# Sequence Changes in an Antibody Fv Directed at Ribosomal Protein L22

The target is 50S ribosomal protein L22 from Candidatus Berkelbacteria. Every structure and every binding effect described here is computed, not measured.

Target (its residues carry no prefix): MKTINITKRYAKIAPRKIRIVGYEIKYLTIEKAQRKLFLIKKYGARILEKMLSNGINILNEKNLEKNDFVISAIRADQGPALKRHIPRSRGRTSPLKKFQSHITIELSKK

Starting Fv (H: heavy chain, L: light chain, each numbered sequentially): VH: EVQLVESGGGLIQPGGSLRLSCVVSGFTISNSLMSWIRQAPGKGLEWVSVIADEGNTNYADSVKGRFTISRDSSQNTLYLQMNSLRAEDTAVYYCARTLRIFNAWGQGTLVTVSS VL: DIQMTQSPSPLSASVGDRVTITCQASQDIVFDLNWYQQKPGKAPKLLIHDADDLYAGVPSRFSGSGSGTDFTFTISSLQPEDIATYYCQQHFLFRYTFGGGTKVEIK

Co-folded model of the target and the binder:
């Protein structure tokens, strides 16, 4: 088994915003990545923290040691945009486009 | 062995344009983040631009809107298109393999912007 | 851009001296700071990454410390081959900034 993949679909974050945080942790061990994500004050770091926790659970279920794995890839693909309207005066609205991401973390054995 | 070789530097007048190239061997450029860093004569290092493996880019404020980083994966070559050149752009330009560190550097190519 | 303020510059010291260089970031960069050595006519060489991690093959007399905004680089006992200019460099969130450099000279 070469890799373990963790996927989150329809994450409420633009792909570029998750990628910027992803570069901070790419190729790190899970432990070091968790430490860095905890310190980063960005919503993308909370999403990646949760995804890594899920990855650790998968490794534990497979009786694999998390210290043997590194983050080999983080991908963020554009999902459907959410279109919203911000209320303005006199019944008018302004369009607002909210991007979503399909995020994948790959964990690979060292 | 990892090698990075810059070329395309030279003398250009202010307002001119120049394209730098960096030919890479020993790794696949599209699997790495790549940067340009410059150093004015007798001065310090200044990061210029980065391109990520999926194509996302970023630029230093001093060059944003004038410089464009790009690559050709089939030629394993990184490019820097420099437009609207100014005297303060005079520097040796290095290409470097990046992520969180600059762990492989070329030898640099000199760009001189002078009347 | 995150500003990186490096001091002192320049620095004169004797062989065997403890040399300390500081770097201050204009905002919290966690521990996303590297230290490089550059000798004349050469590309920079990485010494320390992520504030305190010694890069492979680098002598143990080099060390780093700090987090947040304040970072320190130390040469425990200056050697003649350590004459160079030293740079700090931040890598927080897909941007990169170098400090102004510290030229270390022998008295």
């Amino acid at each position: 088994m070469k890799t373990i993949n963790i996927t989150k679909r329809y994450a409420k974050i633009a792909p570029r915003k998750i990628r910027i945080v992803g570069y901070e942790i790419k190729y790190l061990t899970i432990e070091k990545a968790q430490r860095k994500l905890f310190l980063i004050k960005k919503y993308g770091a909370r999403i990646l923290e949760k995804m890594l926790s899920n990855g650790i659970n998968i490794l534990n279920e497979k009786n694999l040691e998390k210290n043997d794995f590194v983050i080999s890839a983080i991908r963020a693909d554009q999902g459907p945009a959410l279109k919203r309207h911000i209320p303005r005066s006199r019944g008018r609205t302004s369009p607002l486009k909210k991007f979503q991401s399909h995020i994948t973390i790959e964990l690979s054995k060292k | 062995e990892v090698q990075l070789v810059e070329s395309g530097g030279g003398l250009i007048q202010p307002g001119g344009s120049l394209r730098l190239s960096c030919v890479v061997s020993g790794f696949t450029i599209s699997n790495s983040l790549m940067s340009w860093i410059r150093q004015a004569p007798g001065k310090g290092l200044e990061w210029v631009s980065v391109i990520a493996d999926e194509g996302n880019t970023n630029y230093a404020d001093s060059v944003k809107g004038r410089f464009t980083i790009s690559r050709d994966s089939s030629q394993n070559t990184l490019y820097l298109q420099m437009n609207s050149l100014r005297a303060e752009d005079t520097a040796v330009y290095y290409c470097a393999r990046t992520l969180r560190i600059f762990n492989a550097w070329g030898q640099g190519t000199l760009v001189t912007v002078s009347s | 851009d995150i500003q990186m303020t490096q001091s002192p510059s320049p620095l004169s010291a004797s062989v065997g001296d403890r040399v300390t260089i500081t770097c201050q970031a204009s905002q919290d960069i966690v521990f996303d700071l590297n230290w490089y050595q550059q000798k004349p006519g050469k590309a920079p060489k990485l010494l320390i990454h992520d504030a305190d991690d010694l890069y492979a093959g680098v002598p143990s007399r080099f060390s780093g410390s700090g987090s947040g905004t304040d970072f320190t680089f130390t040469i425990s006992s200056l050697q003649p081959e350590d004459i160079a200019t030293y740079y700090c460099q931040q890598h927080f969130l897909f941007r990169y900034t170098f400090g102004g450099g510290t030229k270390v000279e022998i008295k």

## N to E at position H:56, D to E at position L:53

The mutant combining N to E at position H:56 (CDR-H2) with D to E at position L:53 (CDR-L2) is favored by the calculation over the starting Fv, and becomes the parent. H:N56 has only slight contact with Y23. H:E56 lies against R16 and R19, forms a salt bridge with R19 and hydrogen-bonds to Y23. L:D53 has no lasting contact, whereas L:E53 forms a salt bridge with K32. Both new contacts pair an acid with a basic target residue, which probably explains the gain, although the two mutations are not separated.

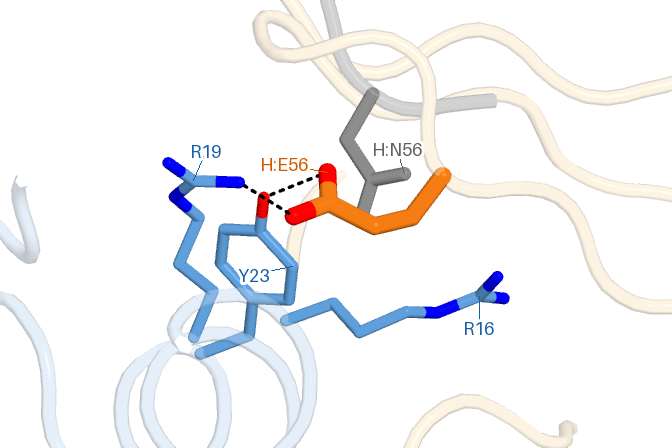
Close-up of N to E at position H:56, with the old side chain in gray, the new one in orange and target residues R16, R19 and Y23 in blue. Here and below, any dashes link polar atoms that lie close in one sampled model; the text counts only contacts that most of the models share.

## D to N at position H:53, R to K at position H:100

With D to N at position H:53 (CDR-H2) and R to K at position H:100 (CDR-H3), computed binding goes down by a large margin, so the parent stays. H:D53 hydrogen-bonds to Y23, a contact that H:N53 nearly loses. The side chain of H:R100 hydrogen-bonds to the backbone of Y23 and K26 and lies against E24 and L28. H:K100 bonds to the backbone of E24 and K26 but loses the packing, and its charge still sits near that of K36. Lysine has fewer hydrogen-bonding groups than arginine, which may make it a poorer fit here.

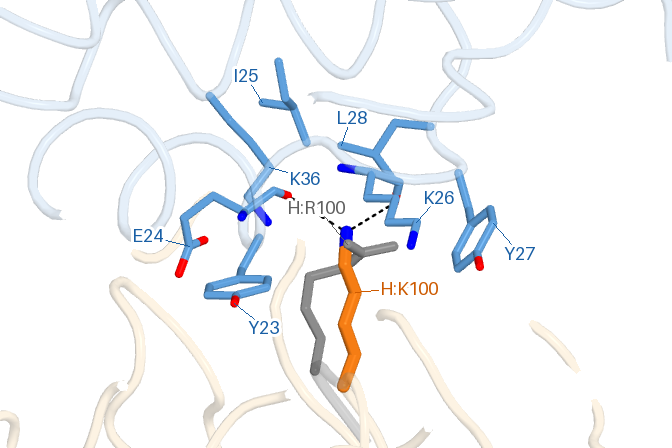
Close-up of R to K at position H:100, with target residues Y23, E24, I25, K26, Y27, L28 and K36.

## E to W at position H:54, D to E at position L:32

The mutant with E to W at position H:54 (CDR-H2) and D to E at position L:32 (CDR-L1) is predicted to bind far more weakly, and the parent is kept. H:W54 still covers R19 and adds Y23. L:E32 repeats the contacts of L:D32: a salt bridge with K36, and an unfavorable negative charge near E24. The losses lie next door, where H:A52 leaves Y23 and H:E56 exchanges its salt bridge with R19 for one with R16. The bulk of tryptophan may disturb these neighbors, but the contacts explain the size of the drop only in part.

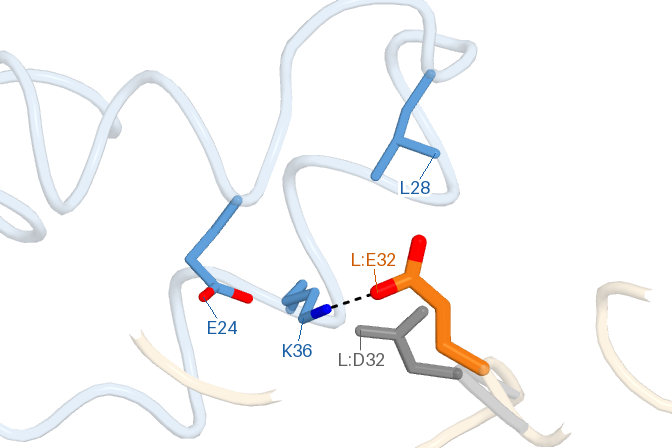
Close-up of D to E at position L:32, with target residues E24, L28 and K36.

## A to R at H:52, D to P at H:53, E to K at H:54, F to L at L:94

This mutant carries three CDR-H2 mutations, A to R at position H:52, D to P at position H:53 and E to K at position H:54, plus F to L at position L:94 (CDR-L3). It is strongly disfavored by the calculation and is not carried forward. H:R52 stays against Y23 and H:K54 against R19, but H:P53 loses the hydrogen bond to Y23. L:L94 keeps Y23 and gives up I20, while its backbone gains a hydrogen bond to E24. H:E56 also loses its hydrogen bond to Y23. Two added positive charges near R16 and R19 are a plausible cause.

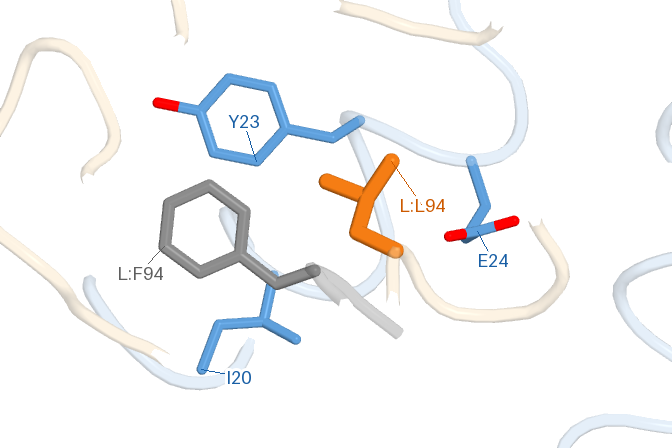
Close-up of F to L at position L:94, with target residues I20, Y23 and E24.

## D to S at position L:32, Y to H at position L:55

Predicted binding is improved when D to S at position L:32 (CDR-L1) is joined with Y to H at position L:55 (CDR-L2), and this mutant becomes the parent. L:D32 forms a salt bridge with K36 but holds its negative charge near E24. L:S32 keeps a hydrogen bond to K36 without that charge. Relief of the repulsion from E24 may outweigh the lost salt bridge. Position L:55 has no lasting target contact before or after, so its share is unclear.

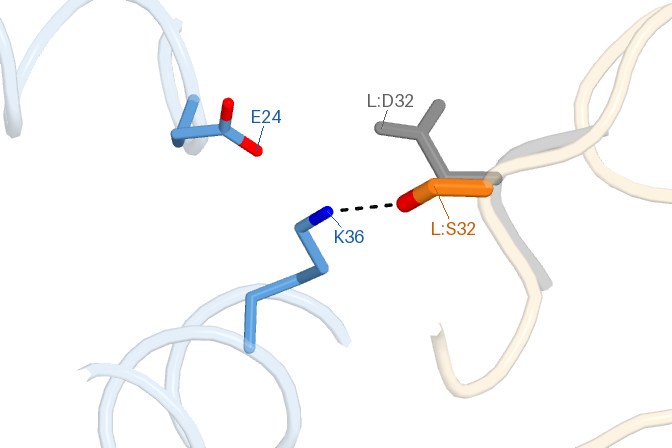
Close-up of D to S at position L:32, with target residues E24 and K36.

## L to E at H:33, E to D at H:56, R to K at H:100, L to F at L:93

The next mutant joins L to E at position H:33 (CDR-H1), E to D at position H:56, R to K at position H:100 and L to F at position L:93 (CDR-L3). It is predicted to bind much more weakly, and the parent stands. H:L33 lies against Y23; H:E33 has no lasting contact. H:D56 keeps its salt bridge with R19 and adds one with R16. H:K100 again loses the packing on E24 and L28, while L:F93 keeps all the contacts of L:L93. Replacing a greasy side chain with a charged one beside Y23 may contribute, but the four effects cannot be separated.

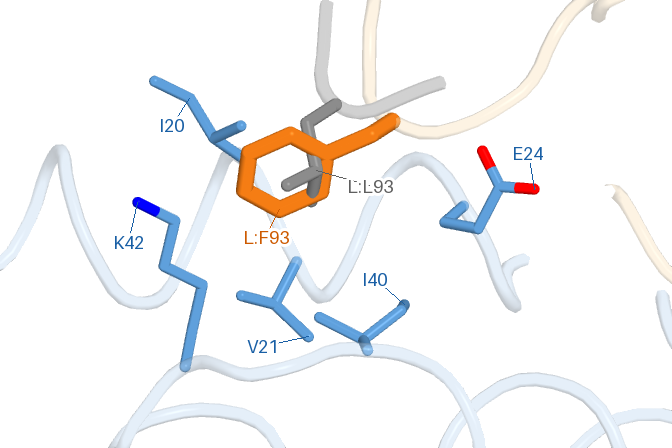
Close-up of L to F at position L:93, with target residues I20, V21, E24, I40 and K42.

## E to N at H:56, E to D at L:53, H to Y at L:55, F to L at L:92

Combining E to N at position H:56, E to D at position L:53, H to Y at position L:55 and F to L at position L:92 (CDR-L3) sharply reduces predicted binding, so the parent remains. H:N56 keeps only slight contact with R16, R19 and Y23. L:D53 preserves the salt bridge with K32, and L:Y55 still has no lasting contact. L:L92 loses both the backbone hydrogen bond to E24 and the packing on I40. The missing negative charge opposite R16 and R19 is a likely factor.

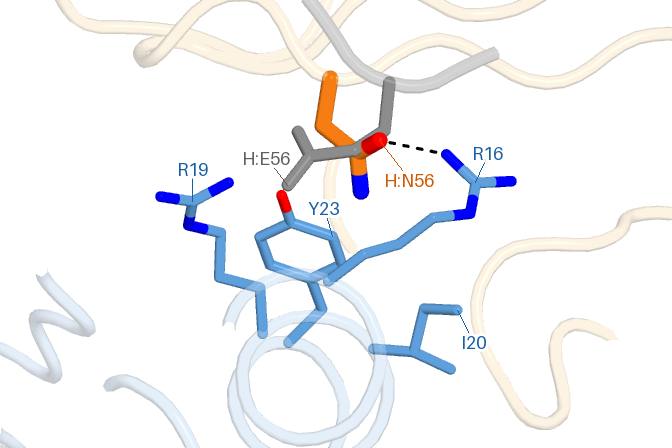
Close-up of E to N at position H:56, with target residues R16, R19, I20 and Y23.

## I to V at position H:29, E to G at position H:54

For the mutant with I to V at position H:29 (CDR-H1) and E to G at position H:54, predicted binding is essentially unchanged, and the parent is retained. Position H:29 has no lasting contact in either form. H:E54 lies against R19, and H:G54 leaves only slight contact with R19 and Y23. The side chain at H:54 therefore seems to add little, unless the two mutations offset each other.

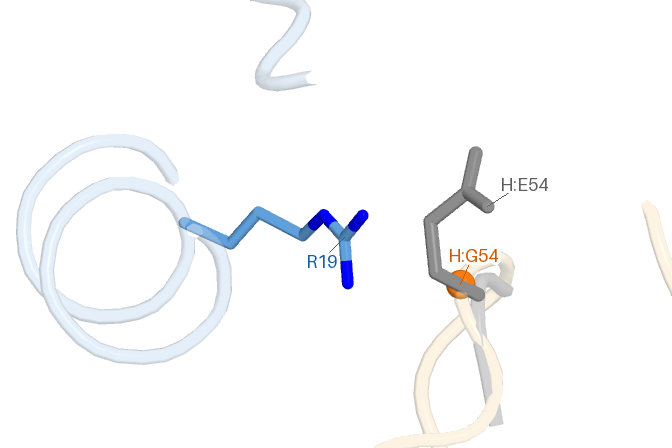
Close-up of E to G at position H:54, with target residue R19.

## R to Y at H:100, V to L at L:30, D to M at L:50, L to I at L:93

The mutant with R to Y at position H:100, V to L at position L:30 (CDR-L1), D to M at position L:50 (CDR-L2) and L to I at position L:93 is strongly disfavored by the calculation, leaving the parent in place. H:Y100 moves its contacts to Y27 and L28, away from Y23, K26 and E24. L:L30 exchanges L39 for K36, and L:M50 gains packing on L28. L:I93 loses nearly everything, keeping only slight contact with E24. The lost contacts at H:100 and L:93 together probably outweigh the small gain at L:50.

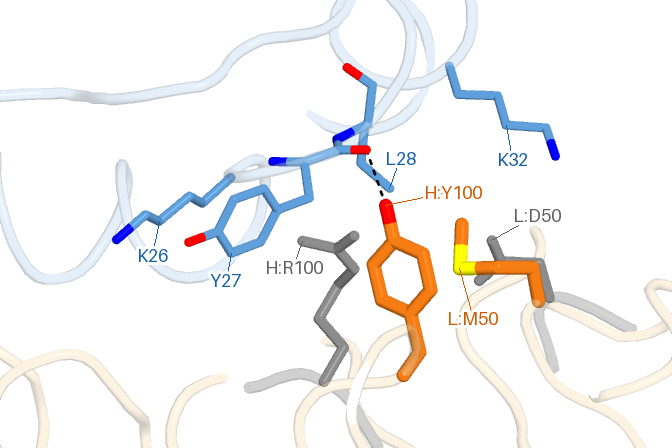
Close-up of R to Y at position H:100 and D to M at position L:50, the old binder laid onto the new pose, with target residues K26, Y27, L28 and K32.

## T to G at H:98, I to Y at H:101, F to L at L:92, F to M at L:94

With T to G at position H:98 and I to Y at position H:101 (both CDR-H3), and F to L at position L:92 and F to M at position L:94, computed binding goes up, and this mutant becomes the parent. Neither heavy-chain position has lasting target contact before or after. L:L92 loses the backbone hydrogen bond to E24 and most of its contact with I40, while L:M94 stays against I20 and Y23 as L:F94 does. The contacts do not explain the gain, and no single mutation can be credited.

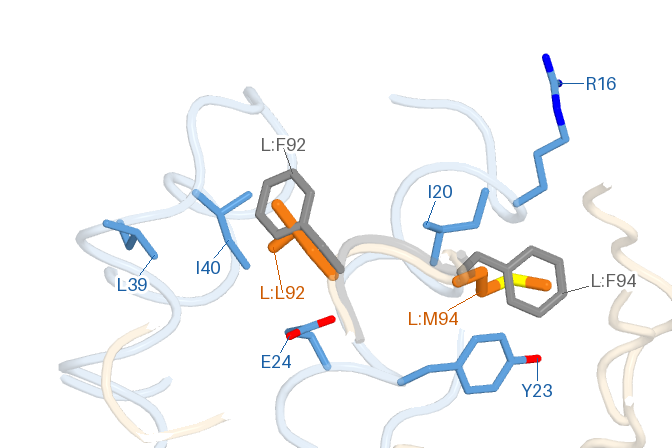
Close-up of F to M at position L:94 and F to L at position L:92, with target residues R16, I20, Y23, E24, L39 and I40.

## E to I at H:56, S to K at L:32, E to D at L:53, L to G at L:93

Next come E to I at position H:56, S to K at position L:32, E to D at position L:53 and L to G at position L:93. This mutant is predicted to bind far more weakly, and the parent is kept. Its modelled pose is too uncertain for new contacts to be read. In the parent, H:E56 engages R16, R19 and Y23, L:S32 bonds to K36, L:E53 pairs with K32, and L:L93 covers I20, V21, I40 and K42. Exchanging an acid for isoleucine and adding a lysine, both facing basic residues, would be expected to hurt.

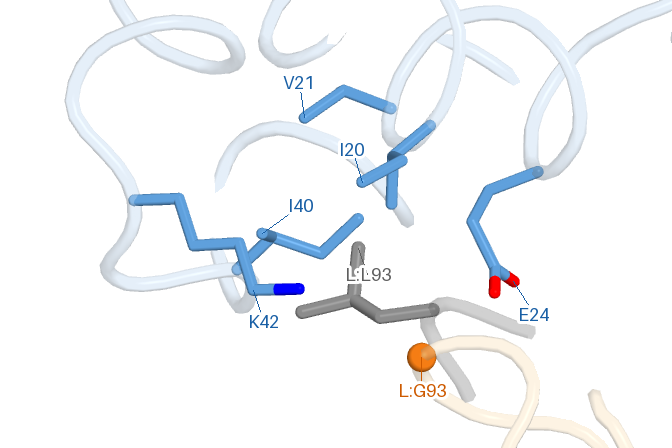
Close-up of L to G at position L:93, with target residues I20, V21, E24, I40 and K42.

## D to G at position L:28, F to E at position L:31

The pairing of D to G at position L:28 with F to E at position L:31, both in CDR-L1, is disfavored by the calculation, and the parent stays. L:D28 lies against L39, a contact that L:G28 mostly loses. L:F31 spreads over L28, K32, R35 and K36, whereas L:E31 has a single salt bridge with R35. That one ionic contact probably does not replace the broad packing of the aromatic ring.

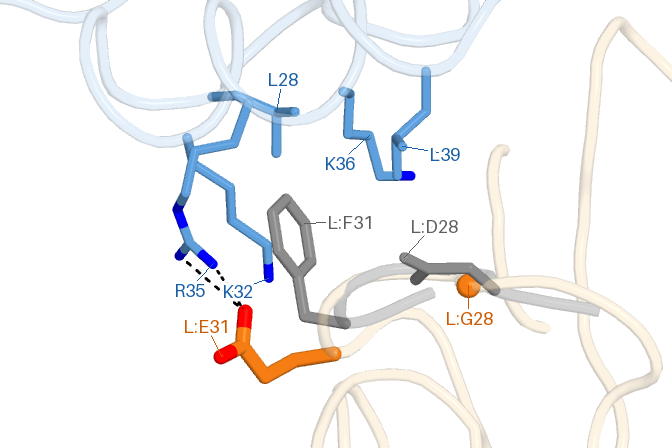
Close-up of F to E at position L:31 and D to G at position L:28, with target residues L28, K32, R35, K36 and L39.

## D to S at position H:53, D to E at position L:28

Joining D to S at position H:53 with D to E at position L:28 leaves predicted binding about level, so the parent is retained. H:S53 nearly loses the hydrogen bond that H:D53 makes to Y23, while L:E28 stays against L39. The bond at H:53 thus appears dispensable, though a small benefit at L:28 could mask a small cost.

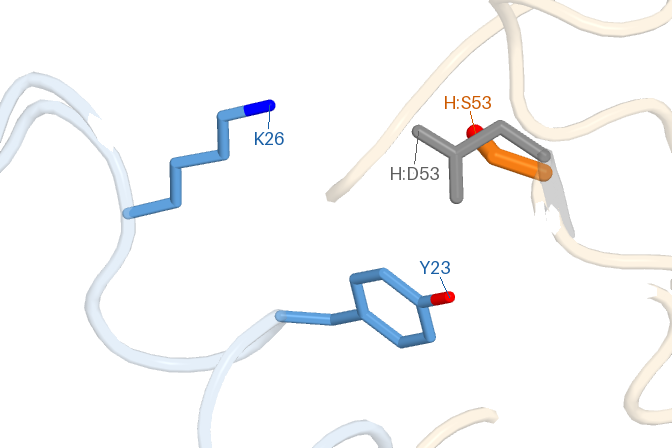
Close-up of D to S at position H:53, with target residues Y23 and K26.

## L to E at H:33, E to D at H:54, D to W at L:28, L to D at L:93

The mutant with L to E at position H:33, E to D at position H:54, D to W at position L:28 and L to D at position L:93 shows a large fall in computed binding, and the parent remains. H:E33 gains a salt bridge with K26 and contacts with Y27, but leaves Y23. H:D54 turns from R19 to Y23, and L:W28 mostly loses L39. L:D93 gives up I20, V21 and I40 for a salt bridge with K42. It also brings a negative charge near E24, a likely penalty in a largely greasy pocket.

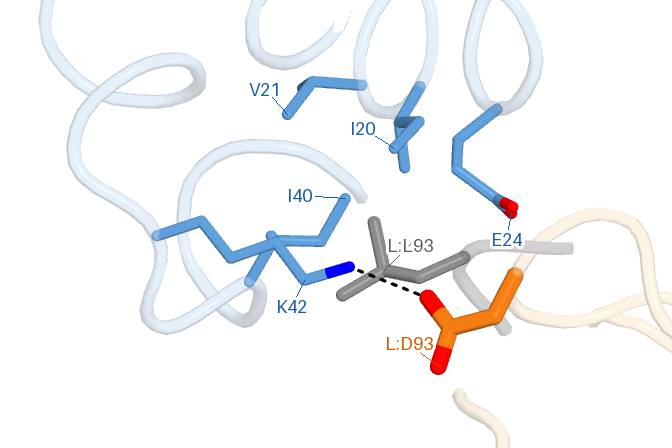
Close-up of L to D at position L:93, with target residues I20, V21, E24, I40 and K42.

## L to M at position H:33, R to D at position H:100

Combining L to M at position H:33 with R to D at position H:100 gives a mutant predicted to bind more weakly, and the parent is kept. H:M33 remains against Y23, as H:L33 does. H:D100 loses the hydrogen bonds to the backbone of Y23 and K26, and keeps only slight contact with Y23, E24 and L28. Since the contact at H:33 survives, the loss of arginine's bonds is the likelier cause.

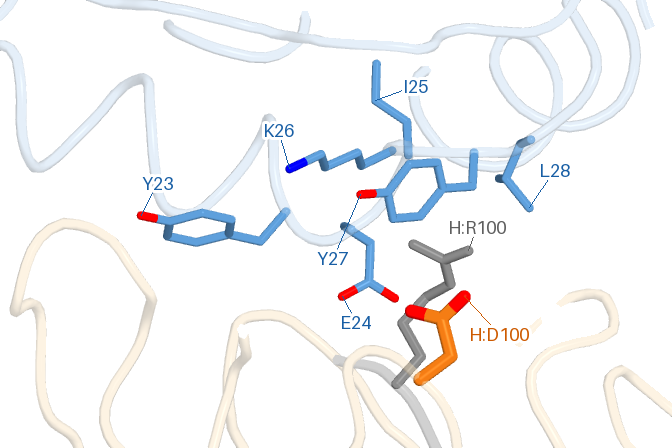
Close-up of R to D at position H:100, with target residues Y23, E24, I25, K26, Y27 and L28.

## F to V at position L:31, L to I at position L:93

The mutant with F to V at position L:31 and L to I at position L:93 is strongly disfavored by the calculation, and the parent is unchanged. L:V31 keeps K32 but loses L28, R35 and K36. L:I93 retains I20, V21, I40 and its backbone hydrogen bond to E24, losing only K42. The smaller, non-aromatic side chain at L:31 probably accounts for much of the drop, although the mutations are not separated.

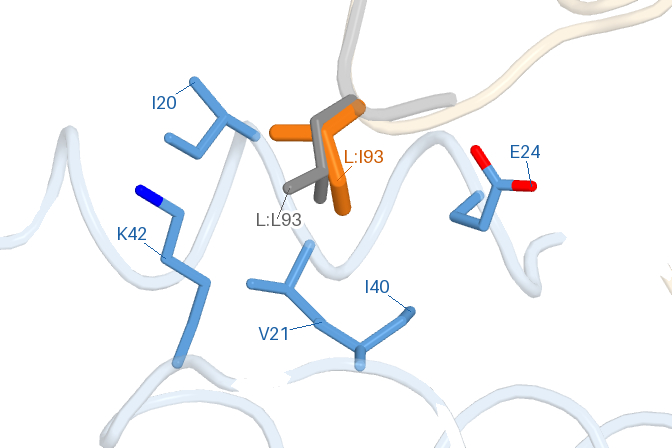
Close-up of L to I at position L:93, with target residues I20, V21, E24, I40 and K42.

## The resulting Fv

The overall best design is the mutant that introduced G at H:98, Y at H:101, L at L:92 and M at L:94, on top of the earlier accepted mutations. It is predicted to bind far more tightly than the starting Fv.

Final Fv: VH: EVQLVESGGGLIQPGGSLRLSCVVSGFTISNSLMSWIRQAPGKGLEWVSVIADEGETNYADSVKGRFTISRDSSQNTLYLQMNSLRAEDTAVYYCARGLRYFNAWGQGTLVTVSS VL: DIQMTQSPSPLSASVGDRVTITCQASQDIVFSLNWYQQKPGKAPKLLIHDADELHAGVPSRFSGSGSGTDFTFTISSLQPEDIATYYCQQHLLMRYTFGGGTKVEIK

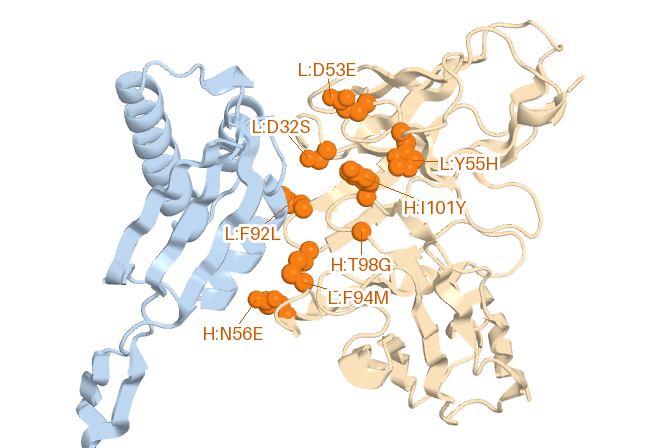
The whole final complex, with the target in pale blue, the binder in pale orange and the side chains that differ from the start as orange spheres.

## What this target wants from a binder

The predictions favor a binder that matches a basic helical surface with acids at its edges and greasy or aromatic side chains between them. At H:56, glutamate suits R16, R19 and Y23; aspartate, asparagine and isoleucine appear only in weaker mutants, always with other mutations. At L:53, an acid of either length can reach K32.

H:100 favors arginine, which bonds to the backbone of Y23 and K26; lysine, tyrosine and aspartate all accompany losses. L:93 favors leucine against I20, V21 and I40, since phenylalanine, isoleucine, glycine and aspartate all occur in much weaker mutants, though never alone. L:31 favors phenylalanine, and H:33 a greasy residue facing Y23. L:94 accepts methionine in place of phenylalanine.

L:32 favors a small neutral residue that can bond to K36 without setting a negative charge near E24. H:53 and H:54 look more tolerant, as serine and glycine there cost little in the calculation. What the predictions advise against is added positive charge facing R16, R19 or K36, acids close to E24, and the loss of broad packing for a single ionic contact.